The target is a FeS cluster biogenesis domain-containing protein from Lactobacillales, or possibly one domain of it.

Target sequence: MNITFTDQAIERLQRYELSSKKMLLDFDDGVGPFSAVGSCSLDGDYRLILVKEDLDTPDYNEKITSNLGDVFIKDHTAVQFDDEMEVRFNPRYFTMPLVSPKRVLTDNLEVLDLSKTDLNSQIDRAHDC

Starting antibody Fv, with each chain numbered sequentially: VH: DVHLQESGPGLVKPSQSLSLTCYVTGYSITSGYYWTWIRQFPGNKLEWMGYISSSGIIYYNPSLKNRISITRDTSKNQFFLKLNSVTAEDTASYYCAADSDYYDYYFEYWGQGTTLTVSS VL: QIVLTQSPAIMSASPGEKVTLTCSASSTVNSDYLYWYQQKPGSSPKLWIYSASKLASGVPARFSGSGSGTSYSLTISSLEAEDGASYFCHQVYGPQDTFGGGTKLEIK

Predicted starting complex, target first:
Amino acid sequence: MNITFTDQAIERLQRYELSSKKMLLDFDDGVGPFSAVGSCSLDGDYRLILVKEDLDTPDYNEKITSNLGDVFIKDHTAVQFDDEMEVRFNPRYFTMPLVSPKRVLTDNLEVLDLSKTDLNSQIDRAHDC
Amino acid sequence: DVHLQESGPGLVKPSQSLSLTCYVTGYSITSGYYWTWIRQFPGNKLEWMGYISSSGIIYYNPSLKNRISITRDTSKNQFFLKLNSVTAEDTASYYCAADSDYYDYYFEYWGQGTTLTVSS
Amino acid sequence: QIVLTQSPAIMSASPGEKVTLTCSASSTVNSDYLYWYQQKPGSSPKLWIYSASKLASGVPARFSGSGSGTSYSLTISSLEAEDGASYFCHQVYGPQDTFGGGTKLEIK
Repeated sequence: MNITFTDQAIERLQRYELSSKKMLLDFDDGVGPFSAVGSCSLDGDYRLILVKEDLDTPDYNEKITSNLGDVFIKDHTAVQFDDEMEVRFNPRYFTMPLVSPKRVLTDNLEVLDLSKTDLNSQIDRAHDC
Repeated sequence: DVHLQESGPGLVKPSQSLSLTCYVTGYSITSGYYWTWIRQFPGNKLEWMGYISSSGIIYYNPSLKNRISITRDTSKNQFFLKLNSVTAEDTASYYCAADSDYYDYYFEYWGQGTTLTVSS
Repeated sequence: QIVLTQSPAIMSASPGEKVTLTCSASSTVNSDYLYWYQQKPGSSPKLWIYSASKLASGVPARFSGSGSGTSYSLTISSLEAEDGASYFCHQVYGPQDTFGGGTKLEIK
């Protein structure tokens, strides 16, 4: 399983300083520490979650190869992804579609940067959306 | 293979509305692309007018926003342009066109164009 | 809104000459979504160059594109009679697309 970020997607992601962070490709199925922190967005179940490099994330137990380094998923959500995926840039809406040769997984891969957040306190607040 | 064809009245009087139909064959207008209207004035200048996306999202050129309406009929695989309160400055060749909403954003498919003249 | 300006509106050149057409933007555009179209009389525009510099399928190698930021060009290294056409630049940035006014290239 592989994910490629296009040059245009990489340019958009520069603001997040990814080289210092762990990347989690998330399908929000209600399981794991970030379901309570989950996006209030109605645009899809797919997210790119950024955490501190040294944060222990045992639920994200499967590694995906990428051109930006290691990306981790929850292994039981692997069926929600495809073997070859691409994160693109939509210049009309300034969004990042996640696509494969088979389908569009989401029109916008939302970025949730939790690398500077106290995650213990965030769990208590996510349900307020 | 996507094919687009414009149809319209050819001549419209000032202050009336123009209405154009784009007939789409070889692809469903709900499956992909931005279904777009583009016009070309005498003297060759092109103007992007607006679109309706495969998901039904509509966006208009701000210069036309108060006069333009783009709609579709998914059961007939057609999309439409209505431009209200026309003047001689709206005399142009009108194209329907399609570009990708996920892959490539250039206009890959064009109709042949239909000339619309606004004259008394 | 971004305005694309192509000058001159009409250009004449002889076969074998090098020709450069310009497209200037009112503000910085993304070169990945900067396109050129060729249009012959009586026909619809046809994609010619995409992502500022990449040739569309079937476009002769004598054509090239270049540029960044606000300044883009289409170059024909050695003009041929069949290259007489109108050329338009096009950009996508935000929900509104824009086209240049075009340059009509006439063969002497």

All structures and binding outcomes here are computed, not measured.

Q: Is the light-chain Gly94→Glu candidate better than, worse than or the same as its parent, the starting design?

A: Worse, by prediction, so the parent stays. Gly94, in CDR-L3, makes a backbone-to-backbone hydrogen bond with target Pro91. With Glu, the model finds no reliable placement for the antibody. Glycine's small size and flexibility may be what allow this close approach.

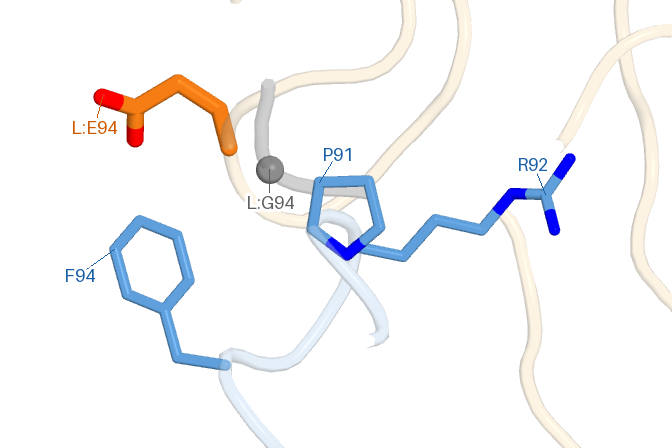
Light-chain Gly94→Glu near target Pro91, Arg92 and Phe94, with old side chains in gray, new in orange and target residues in blue. Here and below, any dashes link polar atoms that lie close in one sampled model; the description keeps to bonds found in a majority of the models.

Q: After heavy-chain Tyr34→Arg + light-chain Tyr33→Asp, does the antibody bind more or less avidly?

A: Less avidly, the model suggests, and both swaps are dropped. Tyr34, in CDR-H1, lies against target Arg92 and Tyr93. Tyr33, in CDR-L1, rests on target Gln8, Phe89 and Pro91 and hydrogen-bonds to the Phe89 backbone. The candidate's placement is uncertain. Lost ring packing or repulsion from target Arg92 could each be responsible.

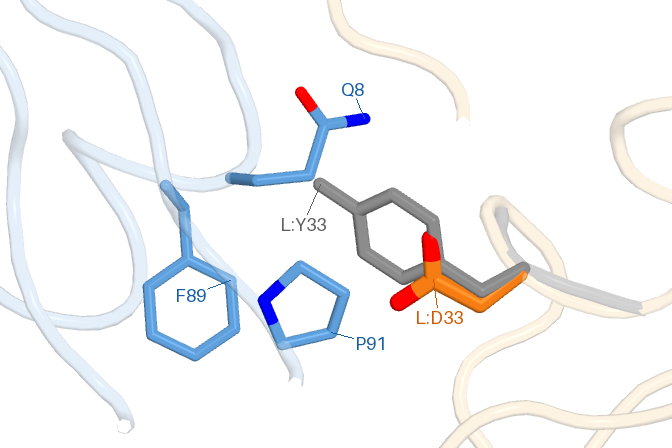
Light-chain Tyr33→Asp, laid onto the earlier design's pose, with target Gln8, Phe89 and Pro91.

Q: Does light-chain Tyr93→Asn tend to improve or spoil binding?

A: It is predicted to improve it, and this candidate becomes the parent. The CDR-L3 tyrosine packs against target Phe94, whereas Asn only grazes Pro91 and Phe94. Heavy-chain Tyr102 also stops packing against target Asp107. These reduced contacts do not explain the gain.

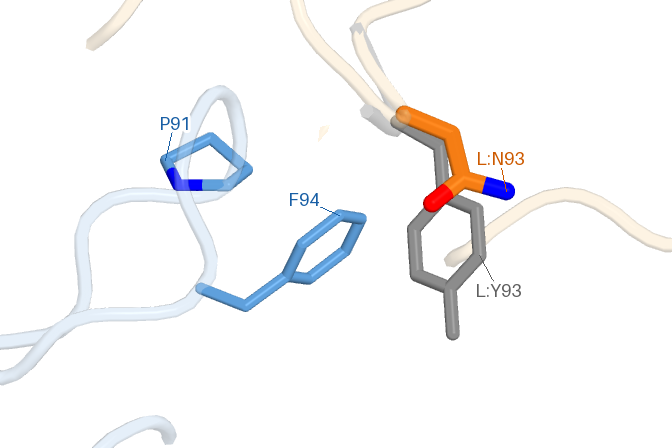
Light-chain Tyr93→Asn with target Pro91 and Phe94.

Q: Does heavy-chain Tyr102→Ser strengthen or weaken the complex?

A: It weakens the modelled complex and is not kept. In the parent, this CDR-H3 ring covers target Arg88, Val99 and Val104. With Ser, no dependable binding position emerges. Losing that nonpolar cover may be costly when nothing else changes.

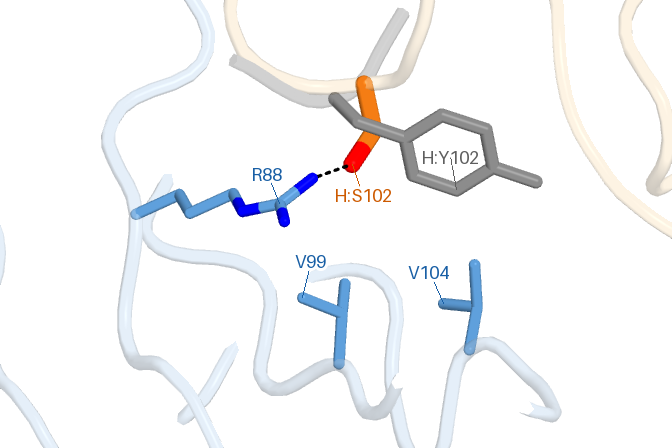
Heavy-chain Tyr102→Ser with target Arg88, Val99 and Val104.

Q: What is the call on heavy-chain Tyr105→His + light-chain Asp32→Arg: keep, cut or indifferent?

A: Cut; predicted binding worsens. His105, in CDR-H3, retains tyrosine's packing on target Asn90 and Pro91 and adds a hydrogen bond to Arg92. Arg32, in CDR-L1, still touches target Gln8 and removes a like-charge pairing with Glu11.

Elsewhere, heavy-chain Trp48, Tyr51 and Ser53 gain contacts with target Arg92, Asn90 and Asp107, respectively. However, heavy-chain Tyr34 loses its hydrogen bond to target Asn90 and its packing on Arg92 and Tyr93, which may outweigh the gains.

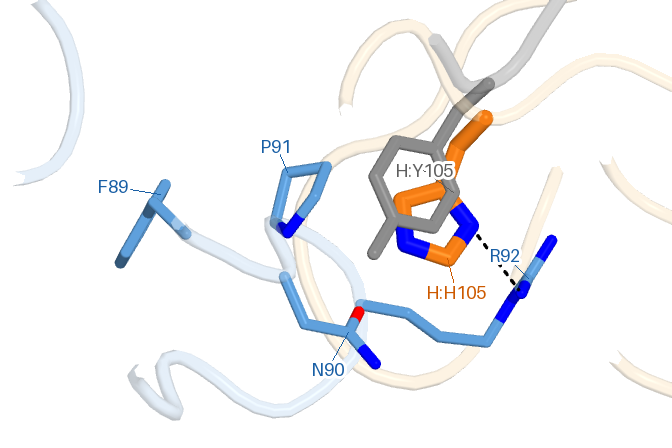
Heavy-chain Tyr105→His with target Phe89, Asn90, Pro91 and Arg92.

Q: Is heavy-chain Tyr105→Asn + light-chain Tyr33→Phe better than, worse than or the same as the parent?

A: Worse in the prediction, so the parent stands. Asn105 sits against target Pro91 and Arg92, where tyrosine covers Asn90 and Pro91. Phe33 preserves the ring packing but lacks the hydroxyl that bonds to the target's Phe89 backbone. Heavy-chain Tyr103 gains contact with target Val99, apparently too little to compensate. Either swap could account for the decline.

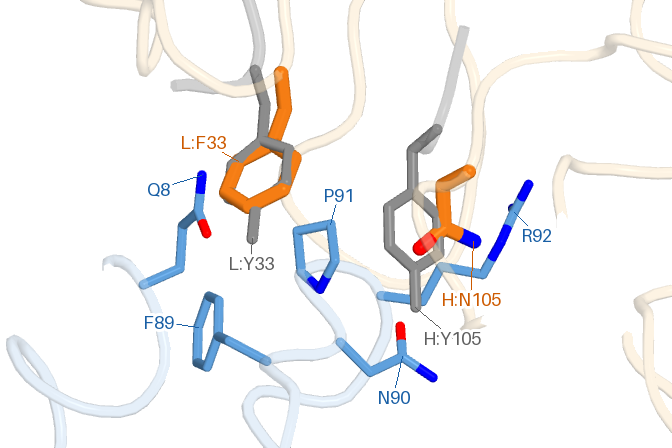
Light-chain Tyr33→Phe + heavy-chain Tyr105→Asn with target Gln8, Phe89, Asn90, Pro91 and Arg92.

Q: After heavy-chain Tyr34→Asp + Tyr102→Met, does the antibody bind more or less avidly?

A: Far less avidly, the model suggests, and neither swap carries forward. The candidate cannot be placed with confidence. Asp might seem a good partner for target Arg92, but it probably cannot replace a ring spanning Asn90, Arg92 and Tyr93. Met102 also removes the ring over target Arg88, Val99 and Val104, so the blame cannot be divided.

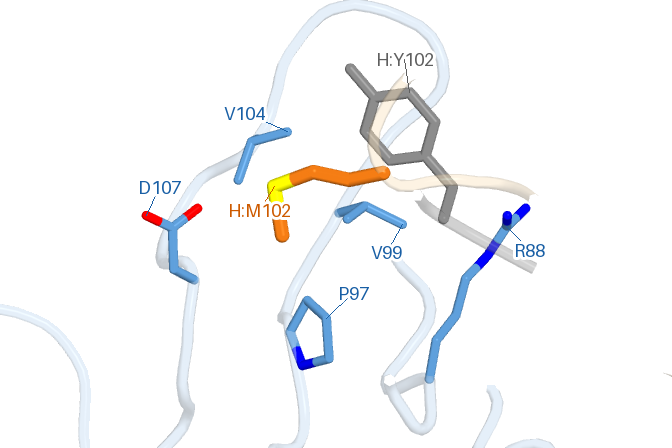
Heavy-chain Tyr102→Met with target Arg88, Pro97, Val99, Val104 and Asp107.

Q: Does light-chain Val92→Met tend to improve or spoil binding?

A: It is predicted to spoil it badly and is discarded. Val92, in CDR-L3, nestles against target Pro91 and Arg92, while Met leaves the complex without a credible arrangement. Both side chains are nonpolar, so the likely problem is shape: a long chain may not fit where a short, branched one does.

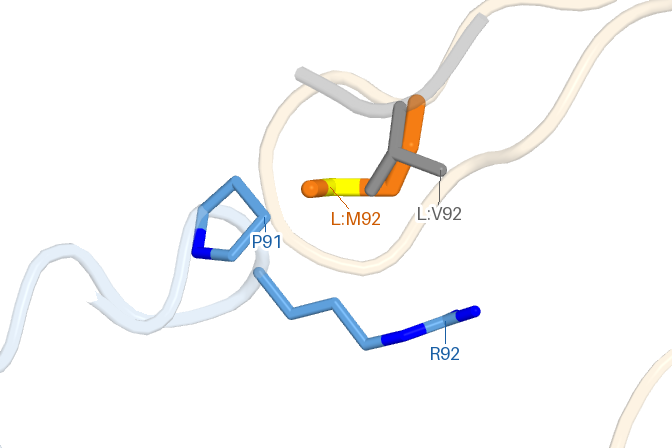
Light-chain Val92→Met, laid onto the earlier design's pose, with target Pro91 and Arg92.

Q: Does heavy-chain Tyr105→Asn + light-chain Asp32→Asn strengthen or weaken the complex?

A: It greatly weakens the predicted complex, so the parent stays. Neutralizing Asp32 should ease repulsion from target Glu11, yet no reliable binding position remains. Every candidate replacing Tyr105 fares worse, suggesting that its ring on target Asn90 and Pro91 matters, although it is never swapped alone.

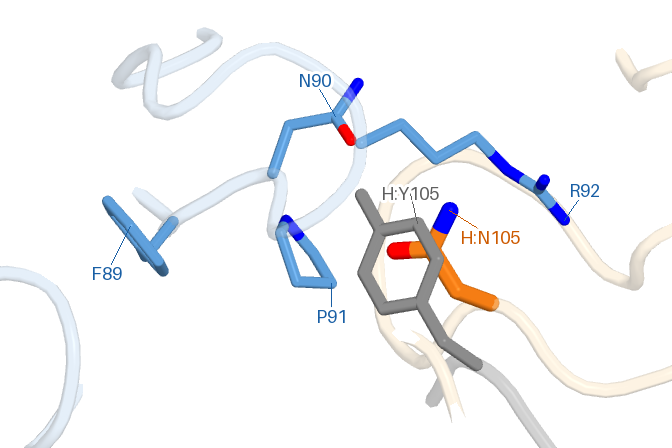
Heavy-chain Tyr105→Asn with target Phe89, Asn90, Pro91 and Arg92.

Q: What is the call on heavy-chain Tyr34→Thr + light-chain Tyr33→Ser: keep, cut or indifferent?

A: Cut; predicted binding worsens sharply, and the antibody's placement becomes uncertain. Both replacements keep a hydroxyl, but on a much shorter side chain. They probably cannot reproduce the tyrosines' hydrogen bonds or broad packing along the target loop from Phe89 to Tyr93.

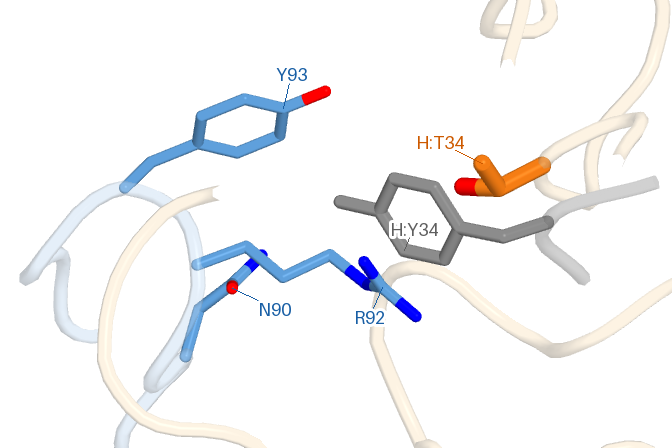
Heavy-chain Tyr34→Thr with target Asn90, Arg92 and Tyr93.

Q: Is light-chain Tyr33→Arg + Asn93→Ile better than, worse than or the same as the parent?

A: Far worse, by prediction, and the pair is dropped. Arg replaces the ring on target Gln8, Phe89 and Pro91 with a flexible, charged chain. Ile puts a branched, nonpolar group where Asn just brushes target Pro91 and Phe94. The model cannot settle on a complex, and either swap might be the cause.

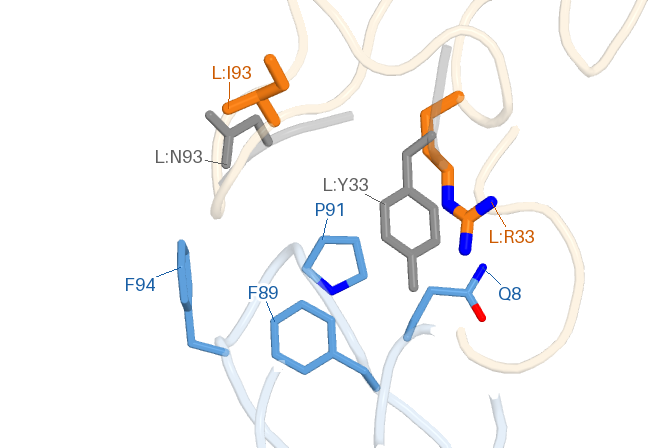
Light-chain Tyr33→Arg + Asn93→Ile with target Gln8, Phe89, Pro91 and Phe94.

Q: After heavy-chain Ser100→Asp + Tyr102→Ser, does the antibody bind more or less avidly?

A: More avidly, the model suggests, making this the new parent. Ser102 trades tyrosine's packing on target Arg88, Val99 and Val104 for a hydrogen bond to Arg88. Position 100, also in CDR-H3, has no lasting target contact as Ser or Asp.

Because Tyr102→Ser alone fares worse on the same parent, Asp100 makes the difference in this pairing. It may shape the loop or add attraction toward the target's arginines, but its own contacts offer no explanation.

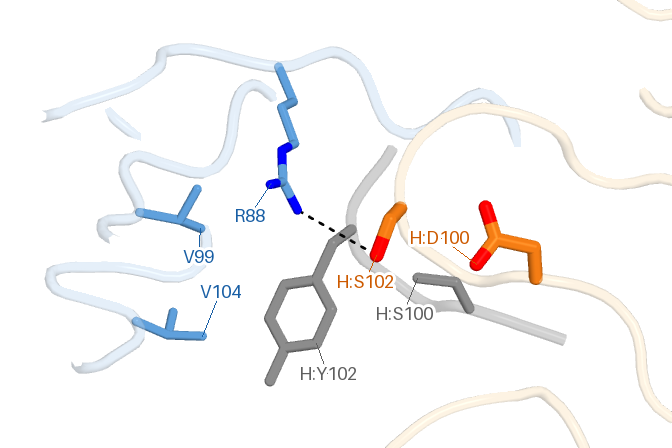
Heavy-chain Tyr102→Ser + Ser100→Asp with target Arg88, Val99 and Val104.

Q: Does heavy-chain Ile57→Asp + Asp99→Glu tend to improve or spoil binding?

A: It is predicted to improve it, and both swaps join the parent. Ile57, in CDR-H2, only skims target Tyr93, and Asp57 makes no steady contact. Glu99, in CDR-H3, preserves the salt bridge to target Arg92. Its extra reach may suit that bridge, or a polar residue may suit position 57; neither swap is tested alone.

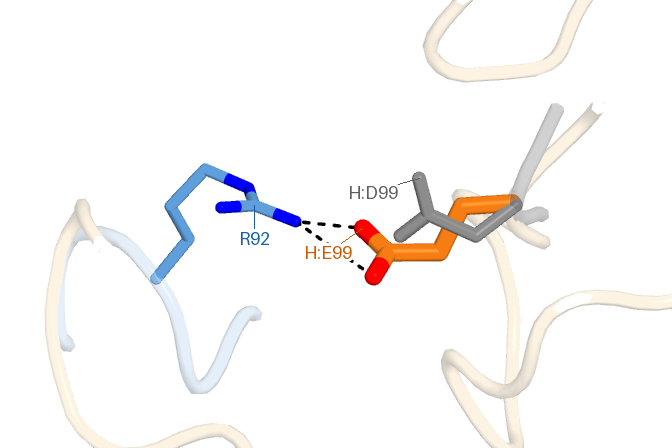
Heavy-chain Asp99→Glu with target Arg92.

Q: Does heavy-chain Tyr103→Ser + light-chain Asn93→Ile strengthen or weaken the complex?

A: It severely weakens the modelled complex, so the parent is retained. Tyr103, in CDR-H3, lies across target Thr6, Glu86 and Arg88 and hydrogen-bonds to Glu86 and Arg88. Ser is probably too short to do the same, and the candidate has no trustworthy placement. However, Ile93 appears in both this and an earlier large decline, so it may also contribute.

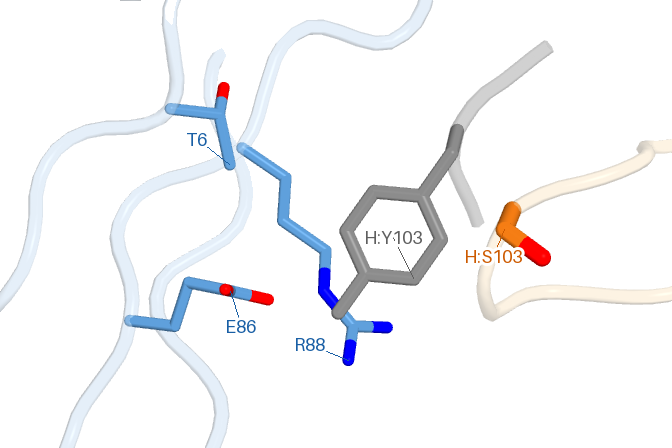
Heavy-chain Tyr103→Ser with target Thr6, Glu86 and Arg88.

The best design overall carries light-chain Tyr93→Asn and heavy-chain Ile57→Asp + Asp99→Glu + Ser100→Asp + Tyr102→Ser. It is predicted to bind far better than the starting antibody, with moderate confidence in the modelled interface.

Final sequence: VH: DVHLQESGPGLVKPSQSLSLTCYVTGYSITSGYYWTWIRQFPGNKLEWMGYISSSGDIYYNPSLKNRISITRDTSKNQFFLKLNSVTAEDTASYYCAAEDDSYDYYFEYWGQGTTLTVSS VL: QIVLTQSPAIMSASPGEKVTLTCSASSTVNSDYLYWYQQKPGSSPKLWIYSASKLASGVPARFSGSGSGTSYSLTISSLEAEDGASYFCHQVNGPQDTFGGGTKLEIK

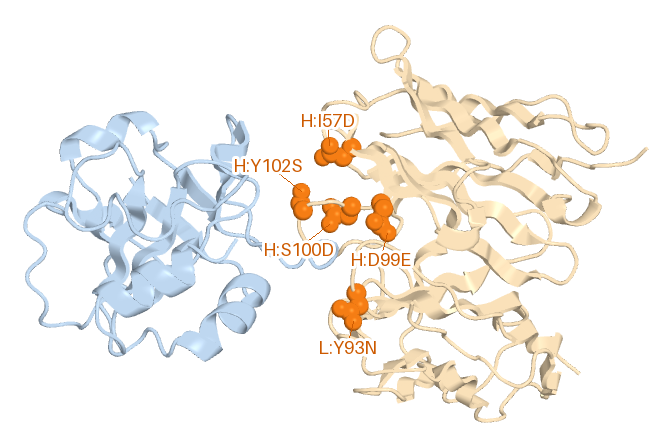
The whole final complex, with the target in pale blue, the antibody in pale orange and side chains that differ from the start as orange spheres.

The predictions favor a binder centered on the target loop from Arg88 to Phe94. Target Arg92 pairs with acidic side chains, heavy-chain Glu99 and light-chain Asp97, and is flanked by heavy-chain Tyr34 and Tyr51. Tyrosines also supply packing elsewhere: light-chain Tyr33 on target Phe89 and Pro91, heavy-chain Tyr105 on Asn90 and Pro91, and heavy-chain Tyr103 on Thr6, Glu86 and Arg88.

Near target Pro91, the predictions favor compact light-chain residues: Val92, Asn93 and Gly94. Heavy-chain Ser102 suits target Arg88 when accompanied by Asp100. They argue against lengthening light-chain positions 92 or 94, and against replacing the retained tyrosines with small or charged residues, though that evidence comes from paired swaps. Light-chain Asp32 remains close to the like charge of target Glu11, but neither candidate that removes this charge is predicted to bind better.